The target is a bacterial DUF86 domain-containing protein, with this sequence: MRIDRDRLHLLHIRDAIAKIEEYVQDTTFDEFADQGRTYDAIMLQFIVIGEAINDLSSQFKEQHAAVPWHKPVGMRNQIAHGYFDVKPDIVWQTIQENVPELKKHIEGLV

The starting binder is a nanobody, numbered sequentially along its chain: QVQLQESGGGTVQPGGSLKLSCSAAPEFDLSDYDVGWFRQAPGQEREFVAGISRSGDITYYADSVKGRFTISRDNAMNAVYLQMNSVKAEDTAVYYCAATGAGKVLHLESNFDYWGQGTQVTVSS

Predicted starting complex, target first:
């Protein structure tokens, strides 16, 4: 039996994006930048997204090259290689601009 | 009935320009709020276009409008503007302005407490 592993990874990405949006709703930047529970939960979701993208087949990513796969993987790599060096304002900008772009692409694929 | 009010909508040719305004009554001090522009085409979900912090120092844009649209504010005039340049057919929509407390994520429409009634922009040749 073949398992559609690329679709499973896409669902994980969609669910992680939904969690980011839930966690950041009604949160201000000042609250986010205090780096408490909400900050850590969102940082985990960026790691989840990047890992799920890395687990997508190369063929699938080539077939959907319009999706900016490199941006969330880059954020995951920054978090994994220097969690305390990541600046909250950069994560906030990613939430504001790059997450909605990725969401639009992922919703078109699932 | 305290509402934000959009104006400046209309018909524009592809490649043209249009400037939208979002204003509020004097008792509603828009300078205390972050403001976003959203749009909704027929049969589509409402989508984020651009956002601006209450100070005007920080702006955000949807990817589809970057480099073509500019959001700005004039707190002395109690207004926020959306300059639409190089318009495309896909920009045809009802445009809404909305306001929320400072420092929130601006692409989430659920964060916005105050909304205008919308102004139609039609891009046609």
């Amino acid at each position: 039996m073949r398992i559609d592993r690329d679709r499973l990874h896409l669902l994980h990405i969609r669910d992680a994006i939904a969690k980011i949006e839930e966690y950041v709703q009604d949160t201000t930047f000042d609250e986010f930048a205090d780096q408490g529970r909400t900050y850590d939960a969102i940082m985990l979701q960026f790691i989840v997204i990047g890992e799920a993208i890395n687990d997508l087949s190369s063929q699938f990513k080539e077939q959907h090259a319009a999706v900016p796969w490199h941006k969330p993987v880059g954020m995951r790599n920054q978090i994994a290689h220097g969690y305390f060096d990541v600046k909250p304002d950069i994560v906030w900008q990613t939430i504001q601009e790059n997450v909605p772009e990725l969401k639009k692409h992922i919703e078109g694929l699932v | 009935q305290v509402q934000l009010q959009e104006s400046g909508g209309g018909t524009v040719q592809p490649g043209g320009s249009l400037k939208l305004s979002c204003s509020a009554a004097p008792e509603f001090d828009l300078s205390d709020y972050d403001v976003g522009w959203f749009r909704q085409a027929p049969g589509q979900e409402r989508e984020f276009v651009a956002g601006i912090s209450r100070s005007g120092d920080i702006t955000y844009y949807a990817d589809s409008v970057k480099g073509r649209f500019t959001i700005s504010r004039d707190n002395a005039m109690n207004a926020v503007y959306l300059q639409m340049n190089s318009v495309k057919a896909e920009d045809t929509a009802v445009y809404y302005c909305a306001a929320t407390g400072a420092g929130k994520v601006l692409h989430l429409e659920s964060n916005f407490d105050y909304w205008g009634q919308g102004t139609q922009v039609t891009v046609s040749s």

The site combines helical target residues, including Glu21, Val24, Phe29, Trp92 and Ile95 through Glu101, with a loop from Gln25 to Thr28. The nanobody meets it mainly through CDR3, at positions 103 to 111. Its CDR2 residue Tyr60 and framework residues Asp63 and Lys66 lie near the target's Gln96, Glu97 and Glu101. All structures and binding outcomes here are computed, and none has been tested experimentally.

The first candidate is V105L/L106T, in CDR3. The binder's Val105 nestles against the target's Val24, Trp92, Ile95 and Gln96, while Leu106 hydrogen-bonds through its backbone to that glutamine. The change is predicted to hurt binding badly. No reliable complex emerges. Leucine may crowd this largely hydrophobic patch, or the β-branched threonine may distort the loop. The starting design stays.

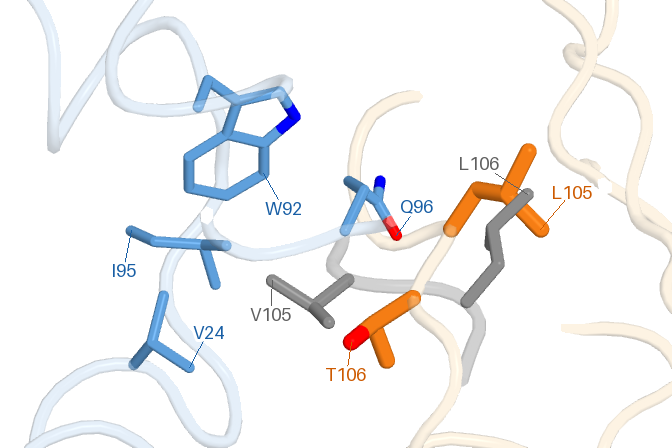
V105L/L106T is laid onto the earlier pose, with old side chains gray, new ones orange, and the target's Val24, Trp92, Ile95 and Gln96 blue. Only one of the repeated predictions is pictured each time, with dashes for its possible hydrogen bonds; the text goes by what most predictions agree on, which may be fewer bonds.

Next comes H107Y/S110N. The binder's His107 hydrogen-bonds to the backbone of target Ile95 and rests on Gln96 and Pro100; its Ser110 hydrogen-bonds to target Gln25. Predicted binding under H107Y/S110N is greatly improved. Tyr107 lies across the target's Glu21, Ile95, Gln96 and Pro100 and hydrogen-bonds to Glu21. Asn110 only grazes the target loop, and the binder's Lys66 loses its salt bridge to target Glu97. Tyrosine's longer reach and hydroxyl plausibly explain the gain, although the swaps arrive together. This becomes the best design so far.

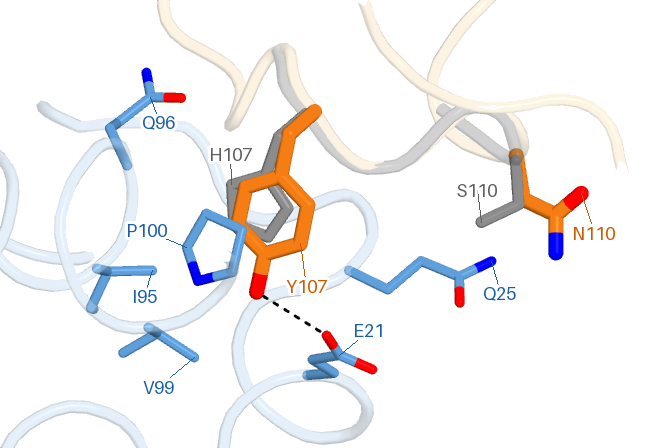
H107Y/S110N is shown with the target's Glu21, Gln25, Ile95, Gln96 and Pro100.

In L106S/N111G, the binder's Leu106 has its backbone bond to target Gln96, and its Asn111 touches target Gln25 and hydrogen-bonds to the backbone of Asp26. Swapped into the best design so far, the pair severely impairs modelled binding. Its placement on the target is uncertain. Glycine has no side chain to bond with, and two smaller residues may leave CDR3 too flexible. Neither is kept.

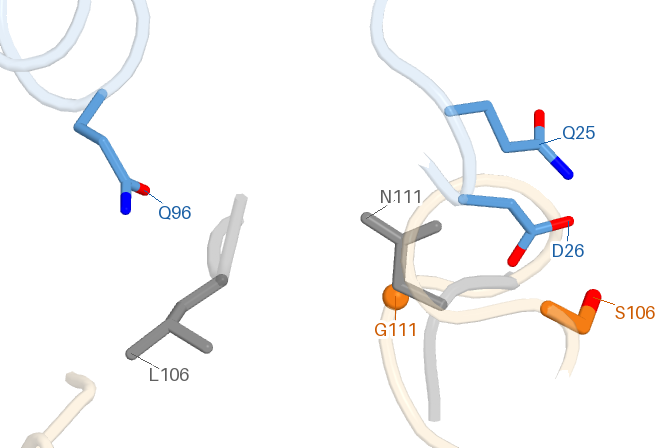
L106S/N111G is laid onto the earlier pose beside the target's Gln25, Asp26 and Gln96.

Y107R/N110G replaces the binder's tyrosine, which spans the target from Glu21 to Pro100, and the asparagine that skims target Gln25 and Asp26. If it is introduced, binding is expected to weaken sharply. No dependable binding mode is found. Arginine could in principle pair with target Glu21, but it probably cannot replace the ring's packing, and glycine may loosen the loop. The pair is dropped.

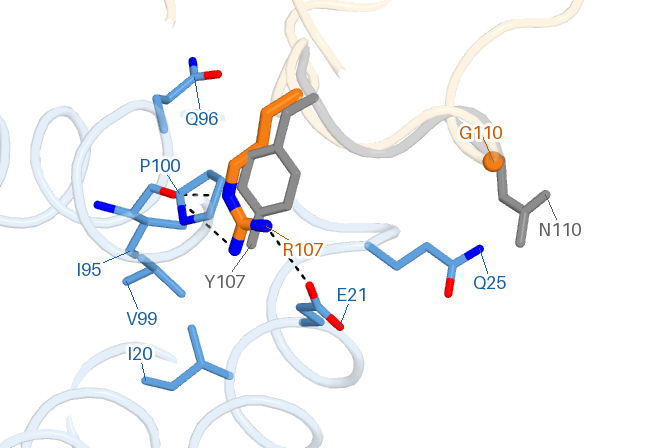
Y107R/N110G is shown near the target's Glu21, Gln25, Ile95, Gln96 and Pro100.

G101S/N110S alters the binder's Gly101, a CDR3 residue with no lasting target contact, and the lightly engaged Asn110. Binding-wise, the variant is predicted to be essentially unchanged. Ser101 stays clear of the target, and Ser110 just brushes target Gln25. Restoring serine at 110 has no evident cost here, which suggests that Tyr107 supplied the earlier gain. The best design so far stands.

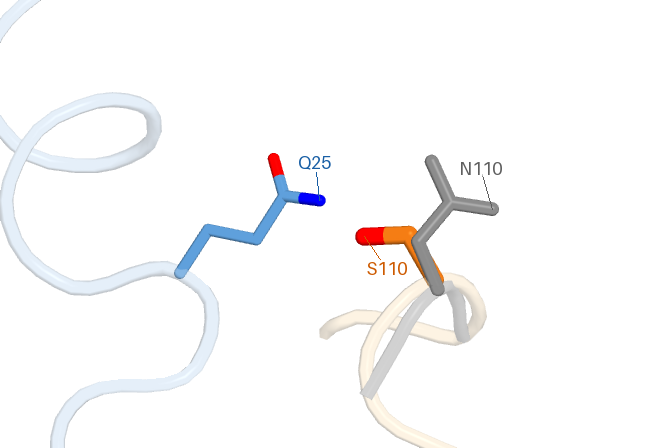
N110S is shown beside the target's Gln25.

V105A/N110T changes the binder's valine on the target patch around Val24 and Trp92, along with Asn110 at the edge of the site. The computed call on binding is unfavorable. Ala105 reaches only target Trp92, though Thr110 hydrogen-bonds to target Gln25. The binder's Thr59 and Tyr60 pick up contacts with target Gln93, while Lys104 loses its salt bridge to target Asp26 and Tyr107 its bond to target Glu21. An underfilled patch may let the nanobody shift. Both swaps are set aside.

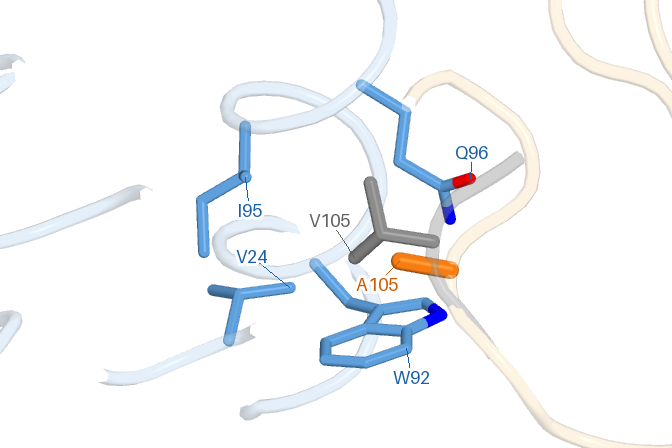
V105A is shown against the target's Val24, Trp92, Ile95 and Gln96.

G101S/F112Y involves two CDR3 residues of the binder, Gly101 and Phe112, neither in steady contact with the target. The change is predicted to help binding. The new residues make no steady contact either, so the interface does not explain the gain. They might support the loop's shape, but neither has been tested alone. Both join Tyr107 and Asn110 in the best design so far.

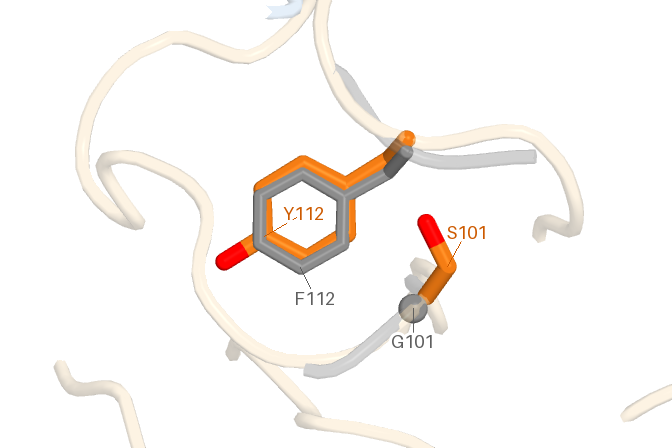
G101S/F112Y is shown with no target residue close enough to be drawn.

G103Y/L106T concerns two backbone contacts: the binder's Gly103 bonds to the main chain of target Phe29, and its Leu106 to target Gln96. Modelled binding under this pair is heavily impaired. The complex cannot be placed with confidence. A close backbone approach may leave no room for tyrosine, but L106T also appeared in an earlier poor candidate and could be responsible. Neither carries forward.

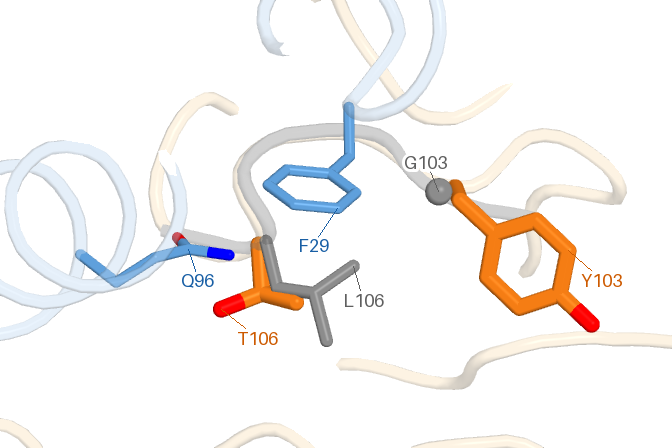
G103Y/L106T is shown with the target's Phe29 and Gln96.

Consider K104R/Y107M. The binder's Lys104 lies against target Asp26 and forms a salt bridge with it, while Tyr107 bonds to target Glu21. Swapped into the best design so far, the pair greatly weakens predicted binding. Arg104 loses the bridge and only skims the target. Met107 covers the target's Ile95, Gln96 and Pro100 but misses Glu21, and the binder's Asn111 releases the backbone of target Asp26. New polar contacts from the binder's Tyr61 and Asp63 apparently do not compensate. Keeping a charge need not keep its geometry, and the candidate is discarded.

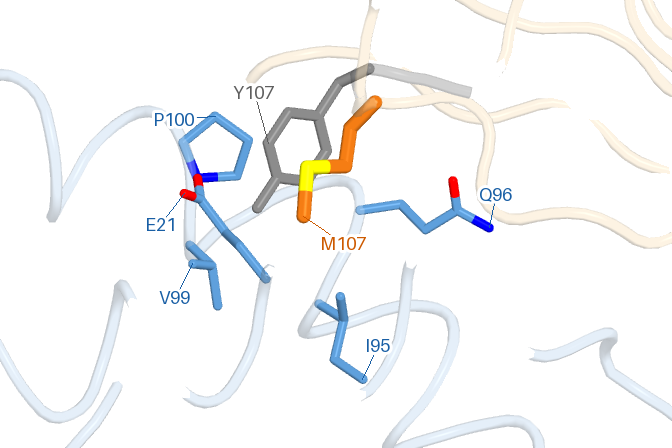
Y107M is shown with the target's Glu21, Ile95, Gln96 and Pro100.

Y60S/V105F swaps the binder's Tyr60, which leans on target Gln96 and Glu97, and Val105 in its hydrophobic patch. If these go in, binding is expected to fall steeply. Ser60 still touches target Gln96 and now hydrogen-bonds to Glu97, and Phe105 meets the same residues valine did. The contacts alone do not account for the drop; lost aromatic surface at 60 or crowding at 105 might. Neither swap is adopted.

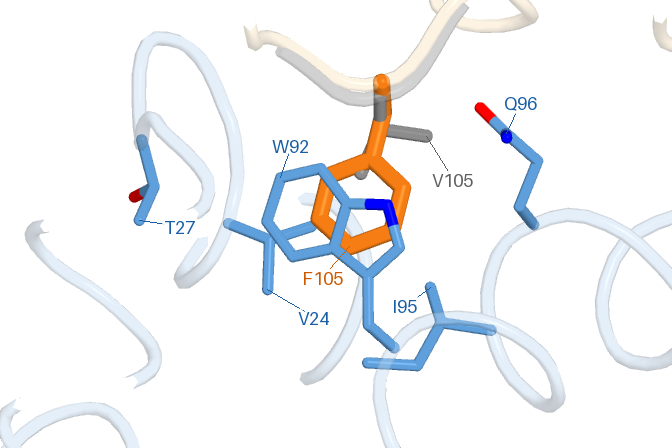
V105F is shown among the target's Val24, Thr27, Trp92, Ile95 and Gln96.

Y60M/K104T takes the same binder tyrosine off target Gln96 and Glu97 and replaces the lysine paired with target Asp26. In predicted binding, the variant is strongly impaired. It yields no trustworthy pose. Threonine is short and uncharged, so it cannot form the salt bridge, and methionine lacks a flat ring. Either loss could matter, and both original residues stay.

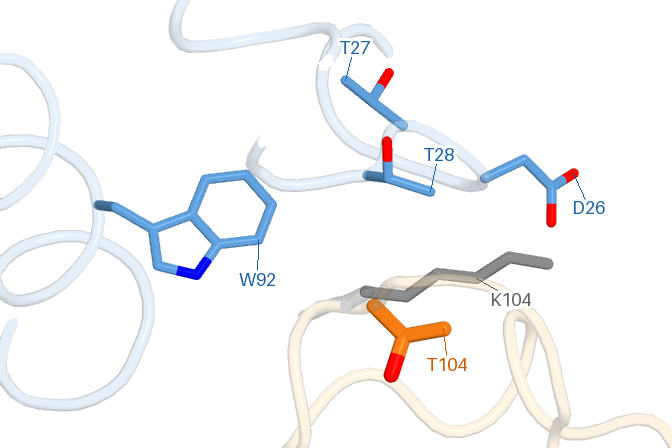
K104T is laid onto the earlier pose near the target's Asp26, Thr27, Thr28 and Trp92.

Y107H/N110S returns the binder's Tyr107, bonded to target Glu21, and its peripheral Asn110 to their starting identities. The computed verdict on binding is unfavorable. His107 regains its bond to the backbone of target Ile95 and rests on Gln96 and Pro100, but falls short of Glu21. Ser110 grazes target Gln25. Since N110S was tolerated earlier, losing tyrosine is the likelier cause. The reversal is not kept.

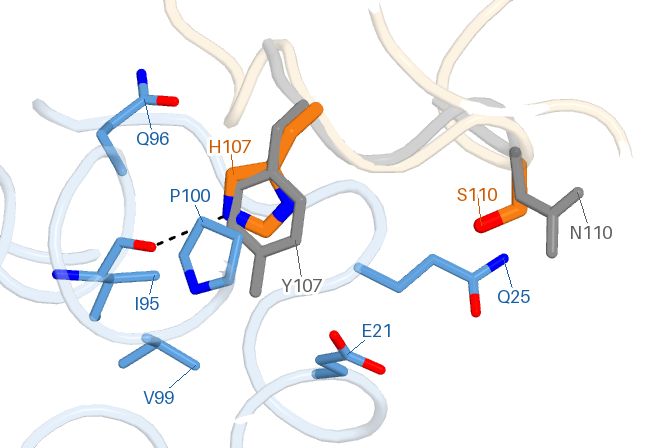
Y107H/N110S is shown with the target's Glu21, Gln25, Ile95, Gln96 and Pro100.

L108S/N110I changes the binder's Leu108, which lies against target Glu21, and Asn110 beside the target loop. The change is predicted to hurt binding considerably. Ile110 settles on target Gln25, but Ser108 loses steady contact, and the binder's Tyr107 leaves target Glu21 altogether. New bonds from the binder's Tyr61 and Lys66 to target Glu97 suggest a shifted pose. Leucine may help seat the neighboring tyrosine. The best design so far is retained.

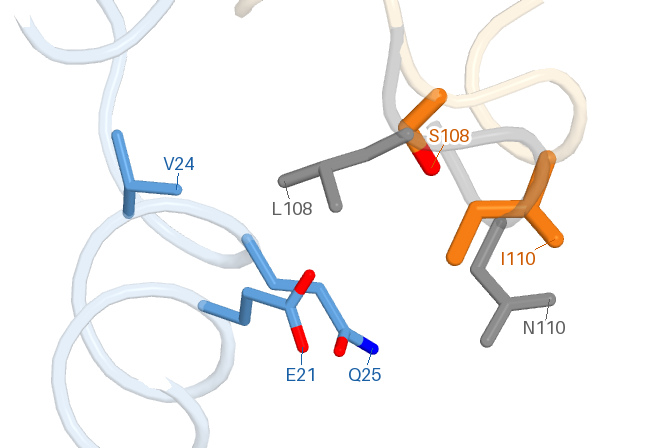
L108S/N110I is shown beside the target's Glu21, Val24 and Gln25.

Y107R/N110G now returns, this time with Ser101 and Tyr112 in the binder, again replacing the ring at target Glu21 and the asparagine near target Gln25. Predicted binding under it is severely impaired. Once more there is no reliable pose, so whatever those two residues contribute does not rescue this pair. It is left out.

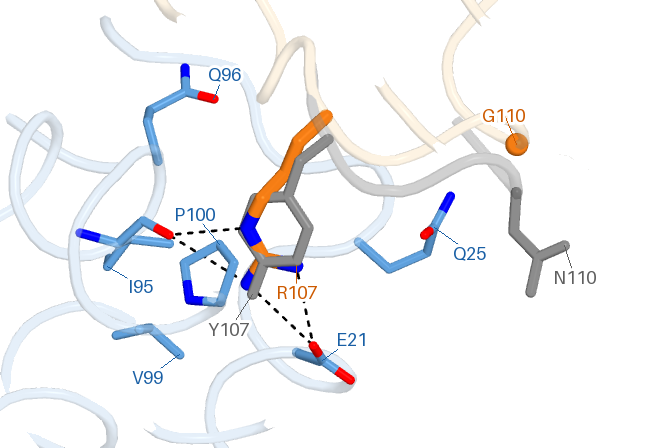
Y107R/N110G appears with the target's Glu21, Gln25, Ile95, Gln96 and Pro100.

Y107G/N110A changes the same binder residues, the broadly engaged tyrosine and the lightly touching asparagine. Swapped into the best design so far, it drastically reduces modelled binding. No convincing complex forms. Glycine offers neither a ring for target Pro100 nor a hydroxyl for target Glu21, which probably matters more than the alanine. Neither swap survives.

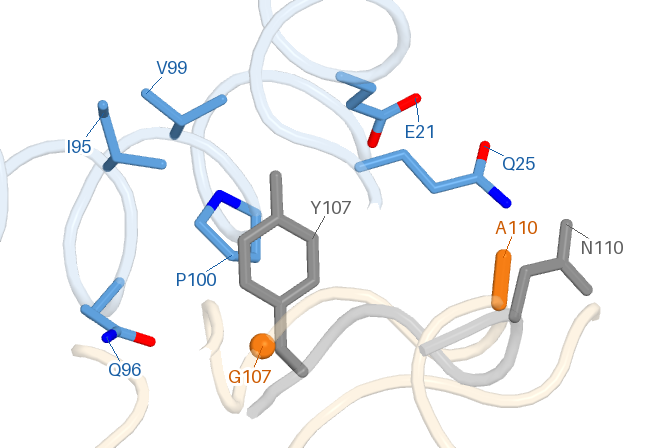
Y107G/N110A is shown near the target's Glu21, Gln25, Ile95, Gln96 and Pro100.

L106H/Y107W replaces the binder's Leu106, backbone-bonded to target Gln96, and Tyr107, bonded to target Glu21. If it is introduced, binding is expected to weaken. His106 keeps the backbone bond. Trp107 covers the target's Glu21, Gln96, Val99 and Pro100, but hydrogen-bonds to the Ile95 backbone instead of Glu21. A larger ring seems not to make up for the missing hydroxyl, though histidine may share the cost. The pair is not retained.

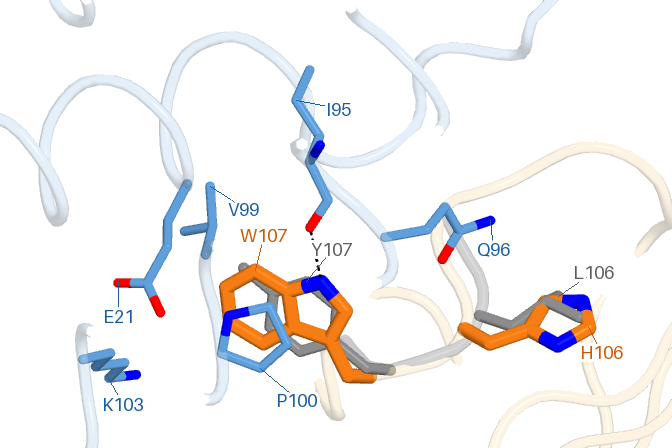
L106H/Y107W is shown with the target's Glu21, Ile95, Gln96, Val99 and Pro100.

The best design overall carries G101S/H107Y/S110N/F112Y. It has a confidently modelled interface and is predicted to bind far better than the start: QVQLQESGGGTVQPGGSLKLSCSAAPEFDLSDYDVGWFRQAPGQEREFVAGISRSGDITYYADSVKGRFTISRDNAMNAVYLQMNSVKAEDTAVYYCAATSAGKVLYLENNYDYWGQGTQVTVSS

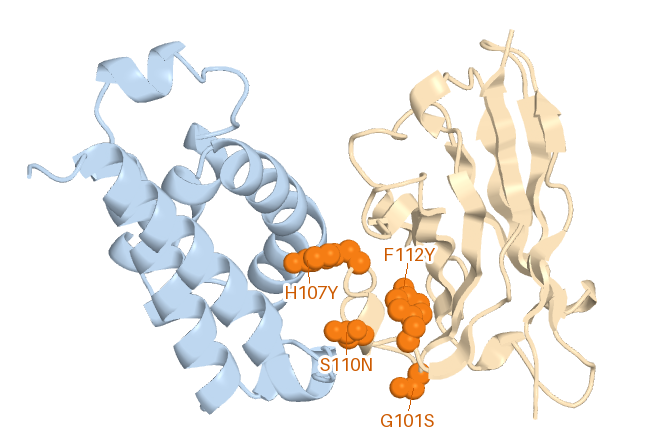
The final complex shows the target in pale blue, the binder in pale orange, and side chains that differ from the start as orange spheres.

For this target, the predictions favor a CDR3 with closely fitted side chains. At binder position 107 they favor tyrosine, whose ring covers the target's Ile95, Gln96 and Pro100 while its hydroxyl can reach Glu21. They favor a compact valine at 105 against target Val24 and Trp92, lysine at 104 for target Asp26, and leucine at 108 beside target Glu21. The binder's Gly103, Leu106 and Asn111 supply hydrogen bonds involving backbone atoms, and its Tyr60 adds aromatic packing on target Gln96 and Glu97.

Binder position 110 appears to accept either asparagine or serine, and Ser101 with Tyr112 is favored without touching the target. The predictions argue against resizing Val105, replacing Tyr107, or giving up the Lys104 salt bridge, and new contacts near target Glu97 do not offset losses along CDR3. Because every candidate pairs two swaps, each single-position preference remains an inference.